Biochemist: What chemistry does a binder face on this target, the head-to-tail stopper of Reyvirus, a bacteriophage?

Structural biologist: A mixed surface. V17, L18 and Y22 offer greasy and aromatic area, while S15, T16, S20, T44 and N47 want hydrogen-bonding partners, as does exposed backbone. A binder has to cover the first group without stranding the second. Everything we discuss, structures and binding effects alike, is computed; nothing here has been measured.

Biochemist: Here is the target.
Target: MADGFAFPYMVQTYSTVLDSWYDGSTWQDIRDASVALRDTARRTAANTEKRIVYRVPGSTEYGRDSRESLHIVWQGKRVPDWLGQSVASN

And this is the nanobody we begin from, numbered straight along the chain, with three binding loops, CDR1 to CDR3.
Starting binder: QVQLAESGGGLVQAGGSLRLSCAASGRLFSSNAAGWFRQAPGKERDFVAGIIDGGTQIYYADSVKGRFTITRDNYKNTLYLQMDSLKPEDTAVYYCKGAEYDRSTGDLTDVWGQGTLVTVSS

Co-folded model of the target and the binder:
Amino acid sequence: MADGFAFPYMVQTYSTVLDSWYDGSTWQDIRDASVALRDTARRTAANTEKRIVYRVPGSTEYGRDSRESLHIVWQGKRVPDWLGQSVASN
Amino acid sequence: QVQLAESGGGLVQAGGSLRLSCAASGRLFSSNAAGWFRQAPGKERDFVAGIIDGGTQIYYADSVKGRFTITRDNYKNTLYLQMDSLKPEDTAVYYCKGAEYDRSTGDLTDVWGQGTLVTVSS
């Protein structure tokens, strides 16, 4: 894949077995990612941390590398009603 | 409550191999995630290897990748850690970890084994 991810939003779940976040589905926009996050929440335990991150591709500069970065869009145990909701436009 | 029991630890020379087992006893409500941790003297307990997502995703700490292999026998409800090319730095108490779904709260609760000592001599 070239610069920029086609599906930059990613659902992640925290695993105490891994002591780390692990990757779930990826999406083009926040609305679809939020639907997927809510579906994940229904299938995981109530106390499981989950989140949506926005992935920014890494870069290579002369004499150094940089890795993909993840920007937290939302994180928590209970998904709020407002997440991913559309606002009507003119 | 599910109990986890590790076995297979012992003394082995560097370059040697050991196979750890972790048997679950009692009733399991959730077994889609399980893993191995270790704690060396004076250090924090560190992740070694884990199986998640019903066994379809397997993860290793960088320090053991290529040398250790985690497997799961669903019929025997047993988790294994094959440890090859052992080094003195692998000396630690090894712990099995799983998670149990609590039907009354809807929460996952971590379950730990008692640990098994692995000593790797030079």

I'll call the best design so far "the parent". The first mutant is D53P, in CDR2. What does D53 touch?

Structural biologist: We can't say, because the starting design has no reliably predicted placement on the target. D53P is predicted to be beneficial, so it becomes the parent. P53 now packs against the target's Y22. A likely reason is that a compact, nonpolar residue suits an aromatic neighbor better than a charged one.

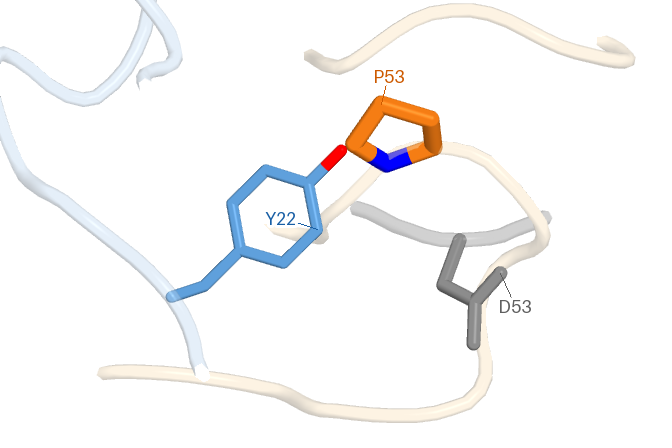
Close-up of D53P with the target's Y22; the old side chain is gray, the new one orange and the target blue. The close-ups each come from a single predicted structure, whose polar contacts are dashed; some don't hold up in repeat predictions, and the text doesn't count them.

Biochemist: Next is A33F, in CDR1.

Structural biologist: In the parent, A33 packs on the target's V17. The edit is predicted to be strongly deleterious, and the parent stays. The mutant's pose is too uncertain to read contacts from, but phenylalanine is far bulkier than alanine and may not fit.

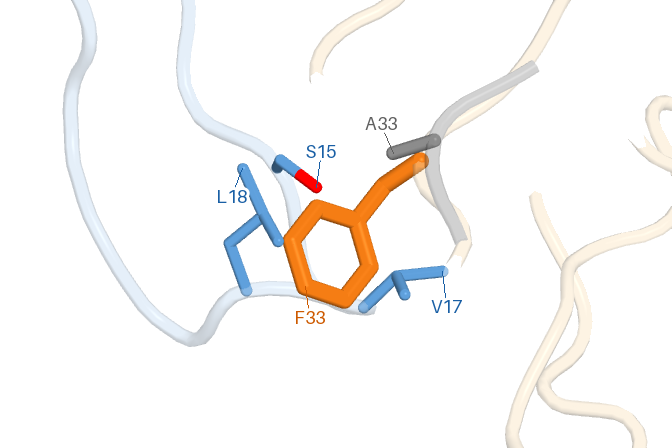
A33F modelled onto the parent's pose, with the target's S15, V17 and L18.

Biochemist: A99F+D110L, both in CDR3?

Structural biologist: A99 only grazes V17, whereas D110 hydrogen-bonds to T16 and packs on it. Predicted affinity is much lower, so neither edit is kept. No dependable contacts emerge for the mutant. Leucine cannot replace the aspartate's hydrogen bond, which may be part of the cost, though the pair doesn't separate the two edits.

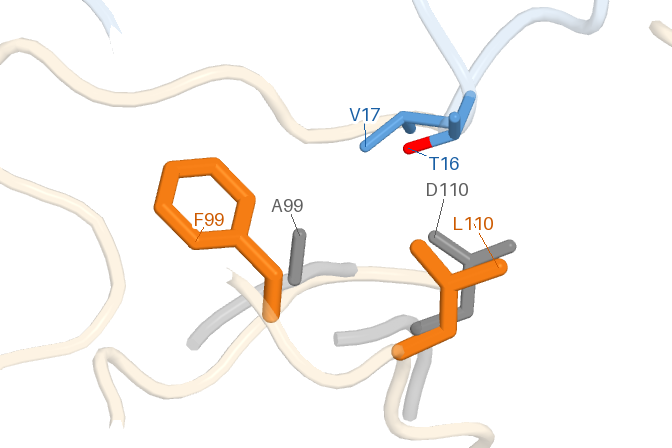
Close-up of A99F and D110L with the target's T16 and V17.

Biochemist: Then I52F+L108W+D110I, which spans CDR2 and CDR3.

Structural biologist: I52 packs on Y22. L108 packs on A45, and its backbone hydrogen-bonds to N47. D110 holds T16 as before. The calculation disfavors the triple, and the parent is unchanged. Its binding mode is unresolved; isoleucine at 110 again removes a hydrogen-bonding acid, a plausible contributor.

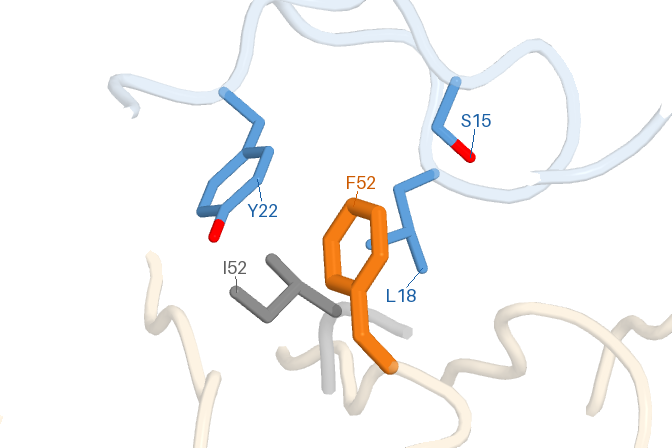
Close-up of I52F with the target's S15, L18 and Y22.

Biochemist: What about A33W+I52A+P53F?

Structural biologist: These replace the residue packed on V17 and the two packed on Y22. The mutant is expected to hurt binding badly, and the parent stands. We have no trustworthy contacts for it. Tryptophan is much larger than alanine, so crowding at 33 is a fair suspicion, but the blame can't be divided among three edits.

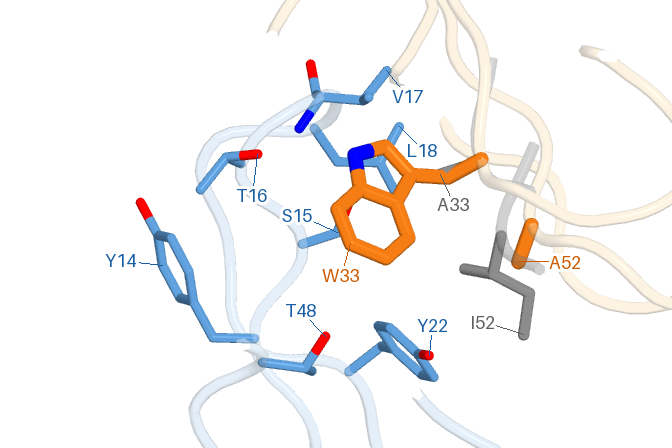
A33W and I52A modelled onto the parent's pose, with the target's Y14, S15, T16, V17, L18, Y22 and T48.

Biochemist: G106D+L108T, back in CDR3?

Structural biologist: G106 lies lightly against A45 and A46; L108 has the A45 packing and the backbone link to N47. Predicted affinity is lower, and both edits are dropped. The model doesn't settle on a pose. Aspartate adds bulk and charge where glycine has no side chain, which may be unwelcome beside two alanines.

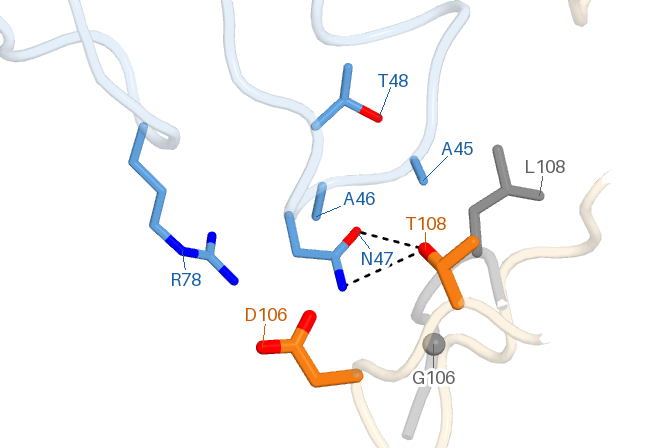
Close-up of G106D and L108T with the target's A45, A46, N47, T48 and R78.

Biochemist: Now A99K+G106F+D110V.

Structural biologist: Two small residues with light contacts, plus the aspartate bonded to T16. This mutant is strongly disfavored by the calculation, so the parent carries on. Its contacts can't be read with confidence. Valine has no means of hydrogen-bonding to T16, and the other two edits add bulk; any of these could matter.

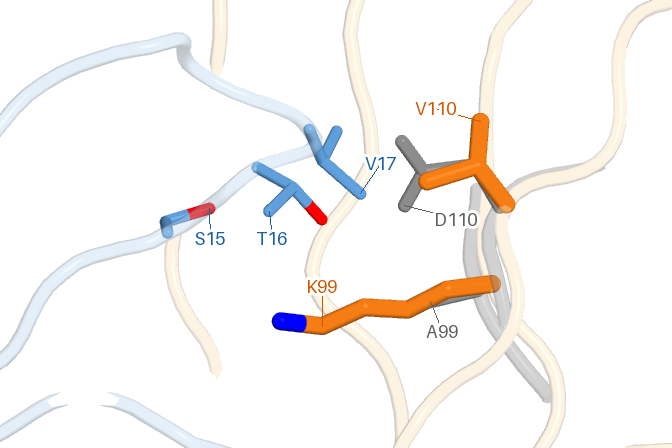
A99K and D110V modelled onto the parent's pose, with the target's S15, T16 and V17.

Biochemist: K97F+D107Y?

Structural biologist: K97's side chain hydrogen-bonds to the backbone of T16 and packs on V17, while D107 packs on N47. The pair is predicted to be highly deleterious and isn't adopted. The new arrangement is unclear, but phenylalanine's side chain can't make the lysine's hydrogen bond.

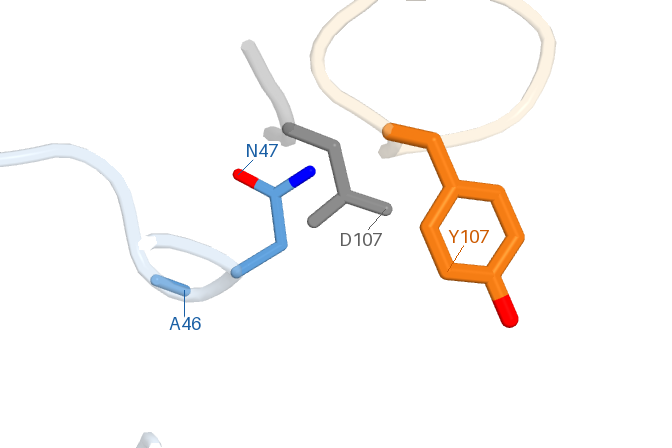
D107Y modelled onto the parent's pose, with the target's A46 and N47.

Biochemist: And D107Y+D110Y, with tyrosine at both positions?

Structural biologist: That replaces the residue against N47 and the one holding T16. Predicted affinity falls sharply, and the parent remains. Again there is no pose to trust. Tyrosine can hydrogen-bond, so that ability alone isn't enough; its greater size and the loss of two negative charges are possible reasons.

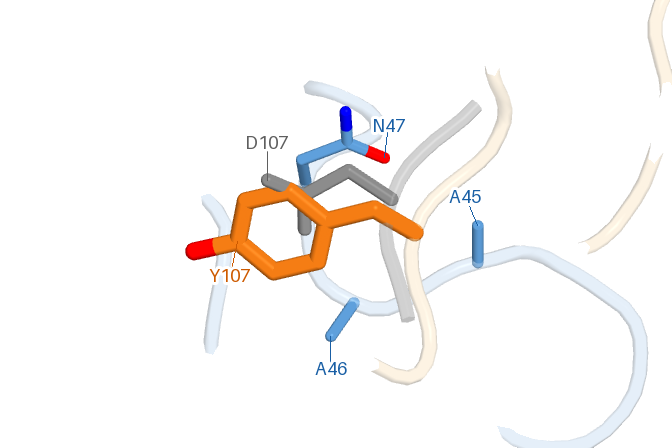
Close-up of D107Y with the target's A45, A46 and N47.

Biochemist: A34L+I58T+D107T touches all three loops.

Structural biologist: A34 lies lightly against V17 and L18, I58 has no lasting contact with the target, and D107 packs on N47. The mutant is predicted to be neutral, so the parent is kept. All three positions behave as before, T107 still packing on N47. Threonine is, like aspartate, small and polar, which may be why it is tolerated.

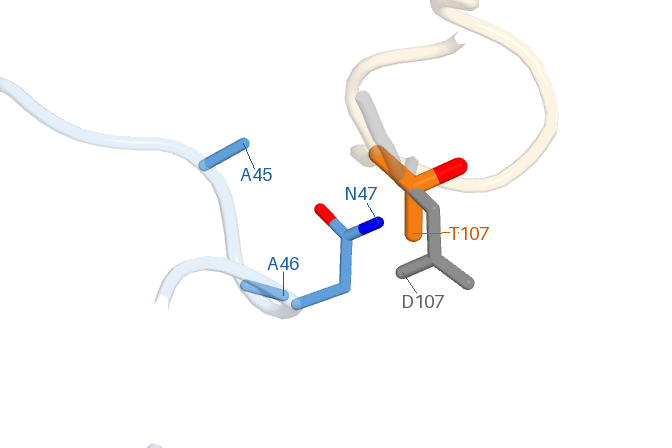
Close-up of D107T with the target's A45, A46 and N47.

Biochemist: K97I+D110S?

Structural biologist: Both residues serve T16, K97 through its backbone and D110 through a hydrogen bond and packing. The calculation disfavors the change, and neither edit is retained. The mutant's contacts are uncertain. Isoleucine loses the lysine's hydrogen bond, and serine, though polar, is shorter than aspartate and uncharged.

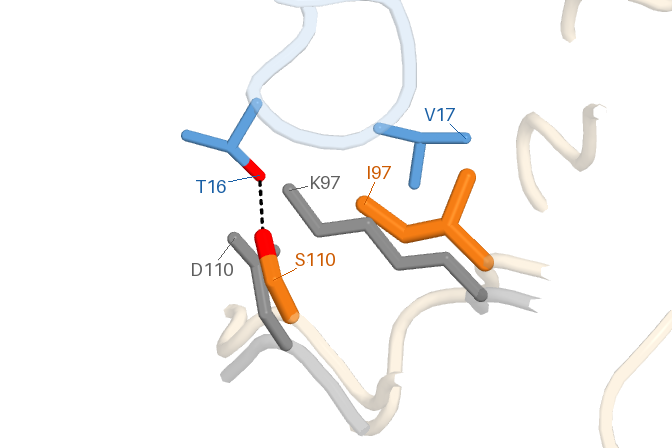
Close-up of K97I and D110S with the target's T16 and V17.

Biochemist: Next, N32E+I52Y, in CDR1 and CDR2.

Structural biologist: N32 has no steady contact; I52 packs on Y22. This mutant is predicted to be beneficial and becomes the parent, with both edits carried forward. Y52 packs on S15, L18 and Y22 and hydrogen-bonds to S20, while E32 still touches nothing steadily. Tyrosine's pairing of an aromatic ring with a hydroxyl probably suits this mixed patch, though the edits weren't split.

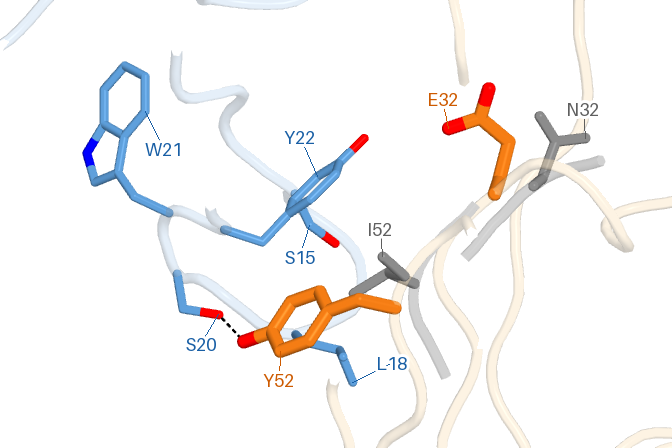
Close-up of N32E and I52Y with the target's S15, L18, S20, W21 and Y22.

Biochemist: On that parent, Y101R+L108N in CDR3.

Structural biologist: Y101 packs on A45, and L108 keeps its backbone hydrogen bond to N47. The pair is favored by the calculation, so both edits join the parent. R101 reaches T44 as well as A45, and N108 adds packing on A45 while keeping the backbone bond. Arginine's long, flexible side chain may explain the wider reach, but either edit could carry the gain.

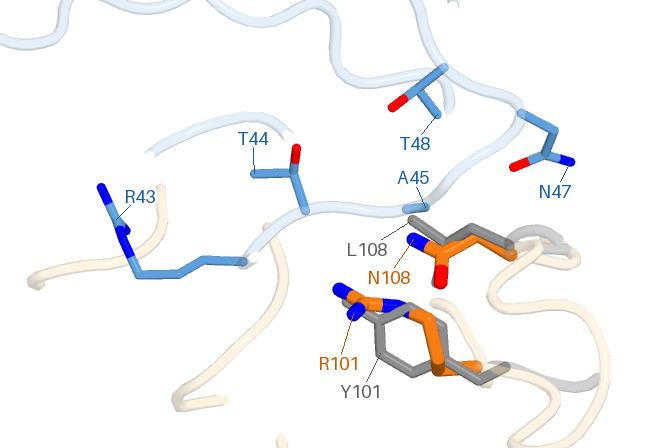
Close-up of Y101R and L108N with the target's R43, T44, A45, N47 and T48.

Biochemist: F29A+S31D+A34V, all in CDR1?

Structural biologist: F29 and S31 make no steady contact, and A34 only brushes V17 and L18. The triple is expected to help, and all three edits are carried forward. D31 now packs on T44, and its side chain hydrogen-bonds to the backbone of A45. The existing E32 gains hydrogen bonds to S15 and the backbone of T16. Acids suit such hydrogen-bonding partners, a likely but unisolated reason. Some packing by Q57 and R101 is lost.

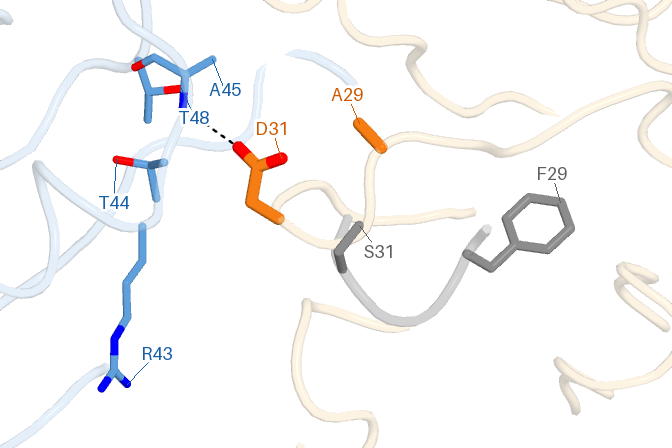
Close-up of F29A and S31D with the target's R43, T44, A45 and T48.

Biochemist: G35I+G98R+D107Y?

Structural biologist: The two glycines sit lightly near V17, G35 also near L18, and D107 packs on N47. Predicted affinity is far lower, and the parent holds. The mutant's position on the target is unclear. All three edits put in much larger side chains, so crowding is the simplest guess.

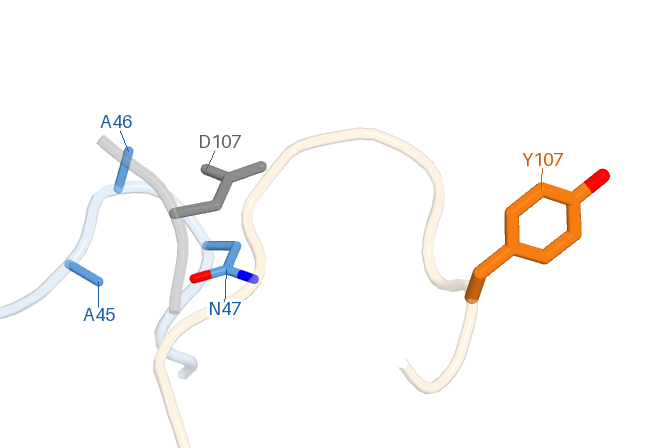
D107Y modelled onto the parent's pose, with the target's A45, A46 and N47.

Biochemist: A33M, by itself?

Structural biologist: A33 now packs on both V17 and L18. The edit is predicted to be strongly deleterious and is rejected. Here the contacts can be read: M33 keeps both and adds Y22, but Y52 loses its packing on S15 and L18. The longer side chain may be displacing its neighbor.

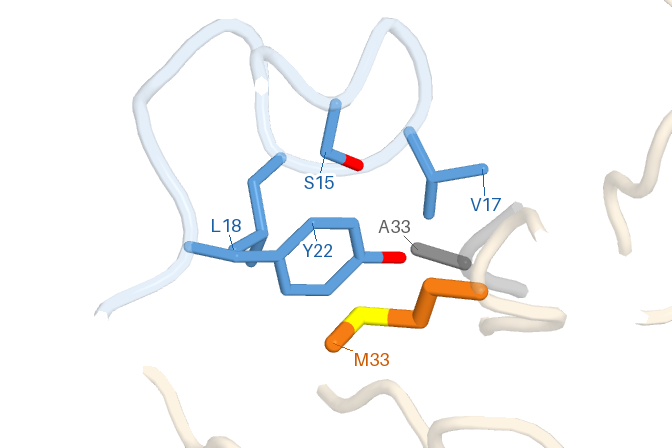
Close-up of A33M with the target's S15, V17, L18 and Y22.

Biochemist: And R101E+N108T?

Structural biologist: R101 packs on A45; N108 does too, with its backbone bonded to N47. The mutant is predicted to be deleterious, and the parent is unchanged. T108 keeps both of N108's contacts, but E101 has no steady one. Glutamate is shorter than arginine and oppositely charged, so the lost reach may matter, though the edits were tested together.

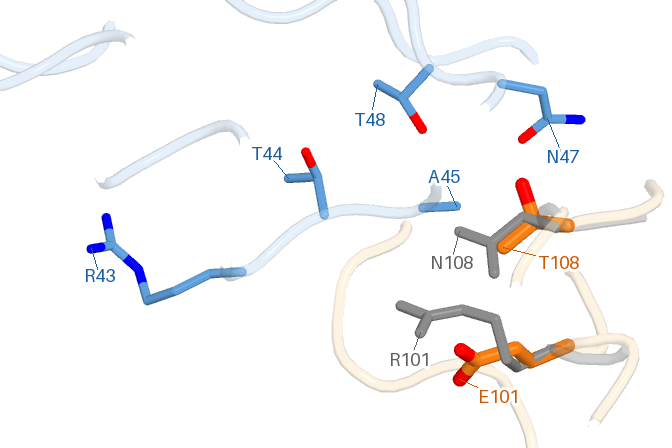
Close-up of R101E and N108T with the target's R43, T44, A45, N47 and T48.

Biochemist: So which design stands?

Structural biologist: The parent that gained F29A+S31D+A34V, which also carries D53P, N32E, I52Y, Y101R and L108N. Its predicted affinity is far higher than the starting design's, with moderate confidence in the interface.
Best design: QVQLAESGGGLVQAGGSLRLSCAASGRLASDEAVGWFRQAPGKERDFVAGIYPGGTQIYYADSVKGRFTITRDNYKNTLYLQMDSLKPEDTAVYYCKGAERDRSTGDNTDVWGQGTLVTVSS

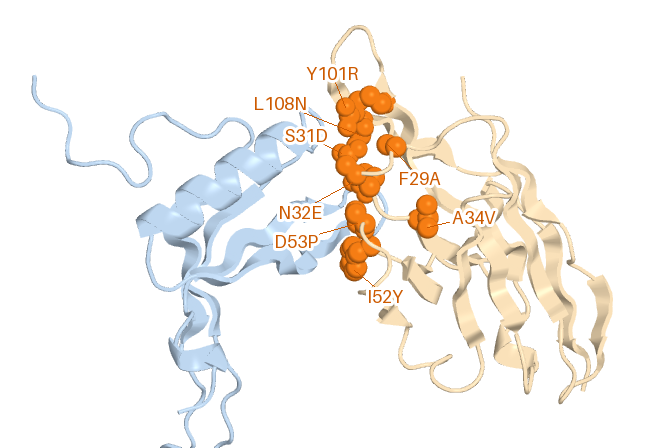
The whole final complex, with the target pale blue, the binder pale orange and the side chains that differ from the start as orange spheres.

Biochemist: What does this target want from a binder?

Structural biologist: The predictions favor a small residue at 33, against V17 and L18: phenylalanine and methionine each fail there alone. Beside it, they favor tyrosine at 52, for Y22 and S20, and proline at 53, the one gain that comes from a single edit.

Around that core, polar groups do the work. K97 and D110 both serve T16, and every mutant that replaces either one ranks worse, though always with other edits. Acids at 31 and 32 reach S15, T44 and nearby backbone. Position 107 seems to accept aspartate or threonine against N47, while tyrosine appears only in failing combinations. Arginine at 101 and asparagine at 108 look useful over A45, but were never separated.

As for what to avoid: bulk at 33, greasy replacements for K97 or D110 and, more tentatively, large side chains at 35, 98, 99 and 106, where they were tried only alongside other edits.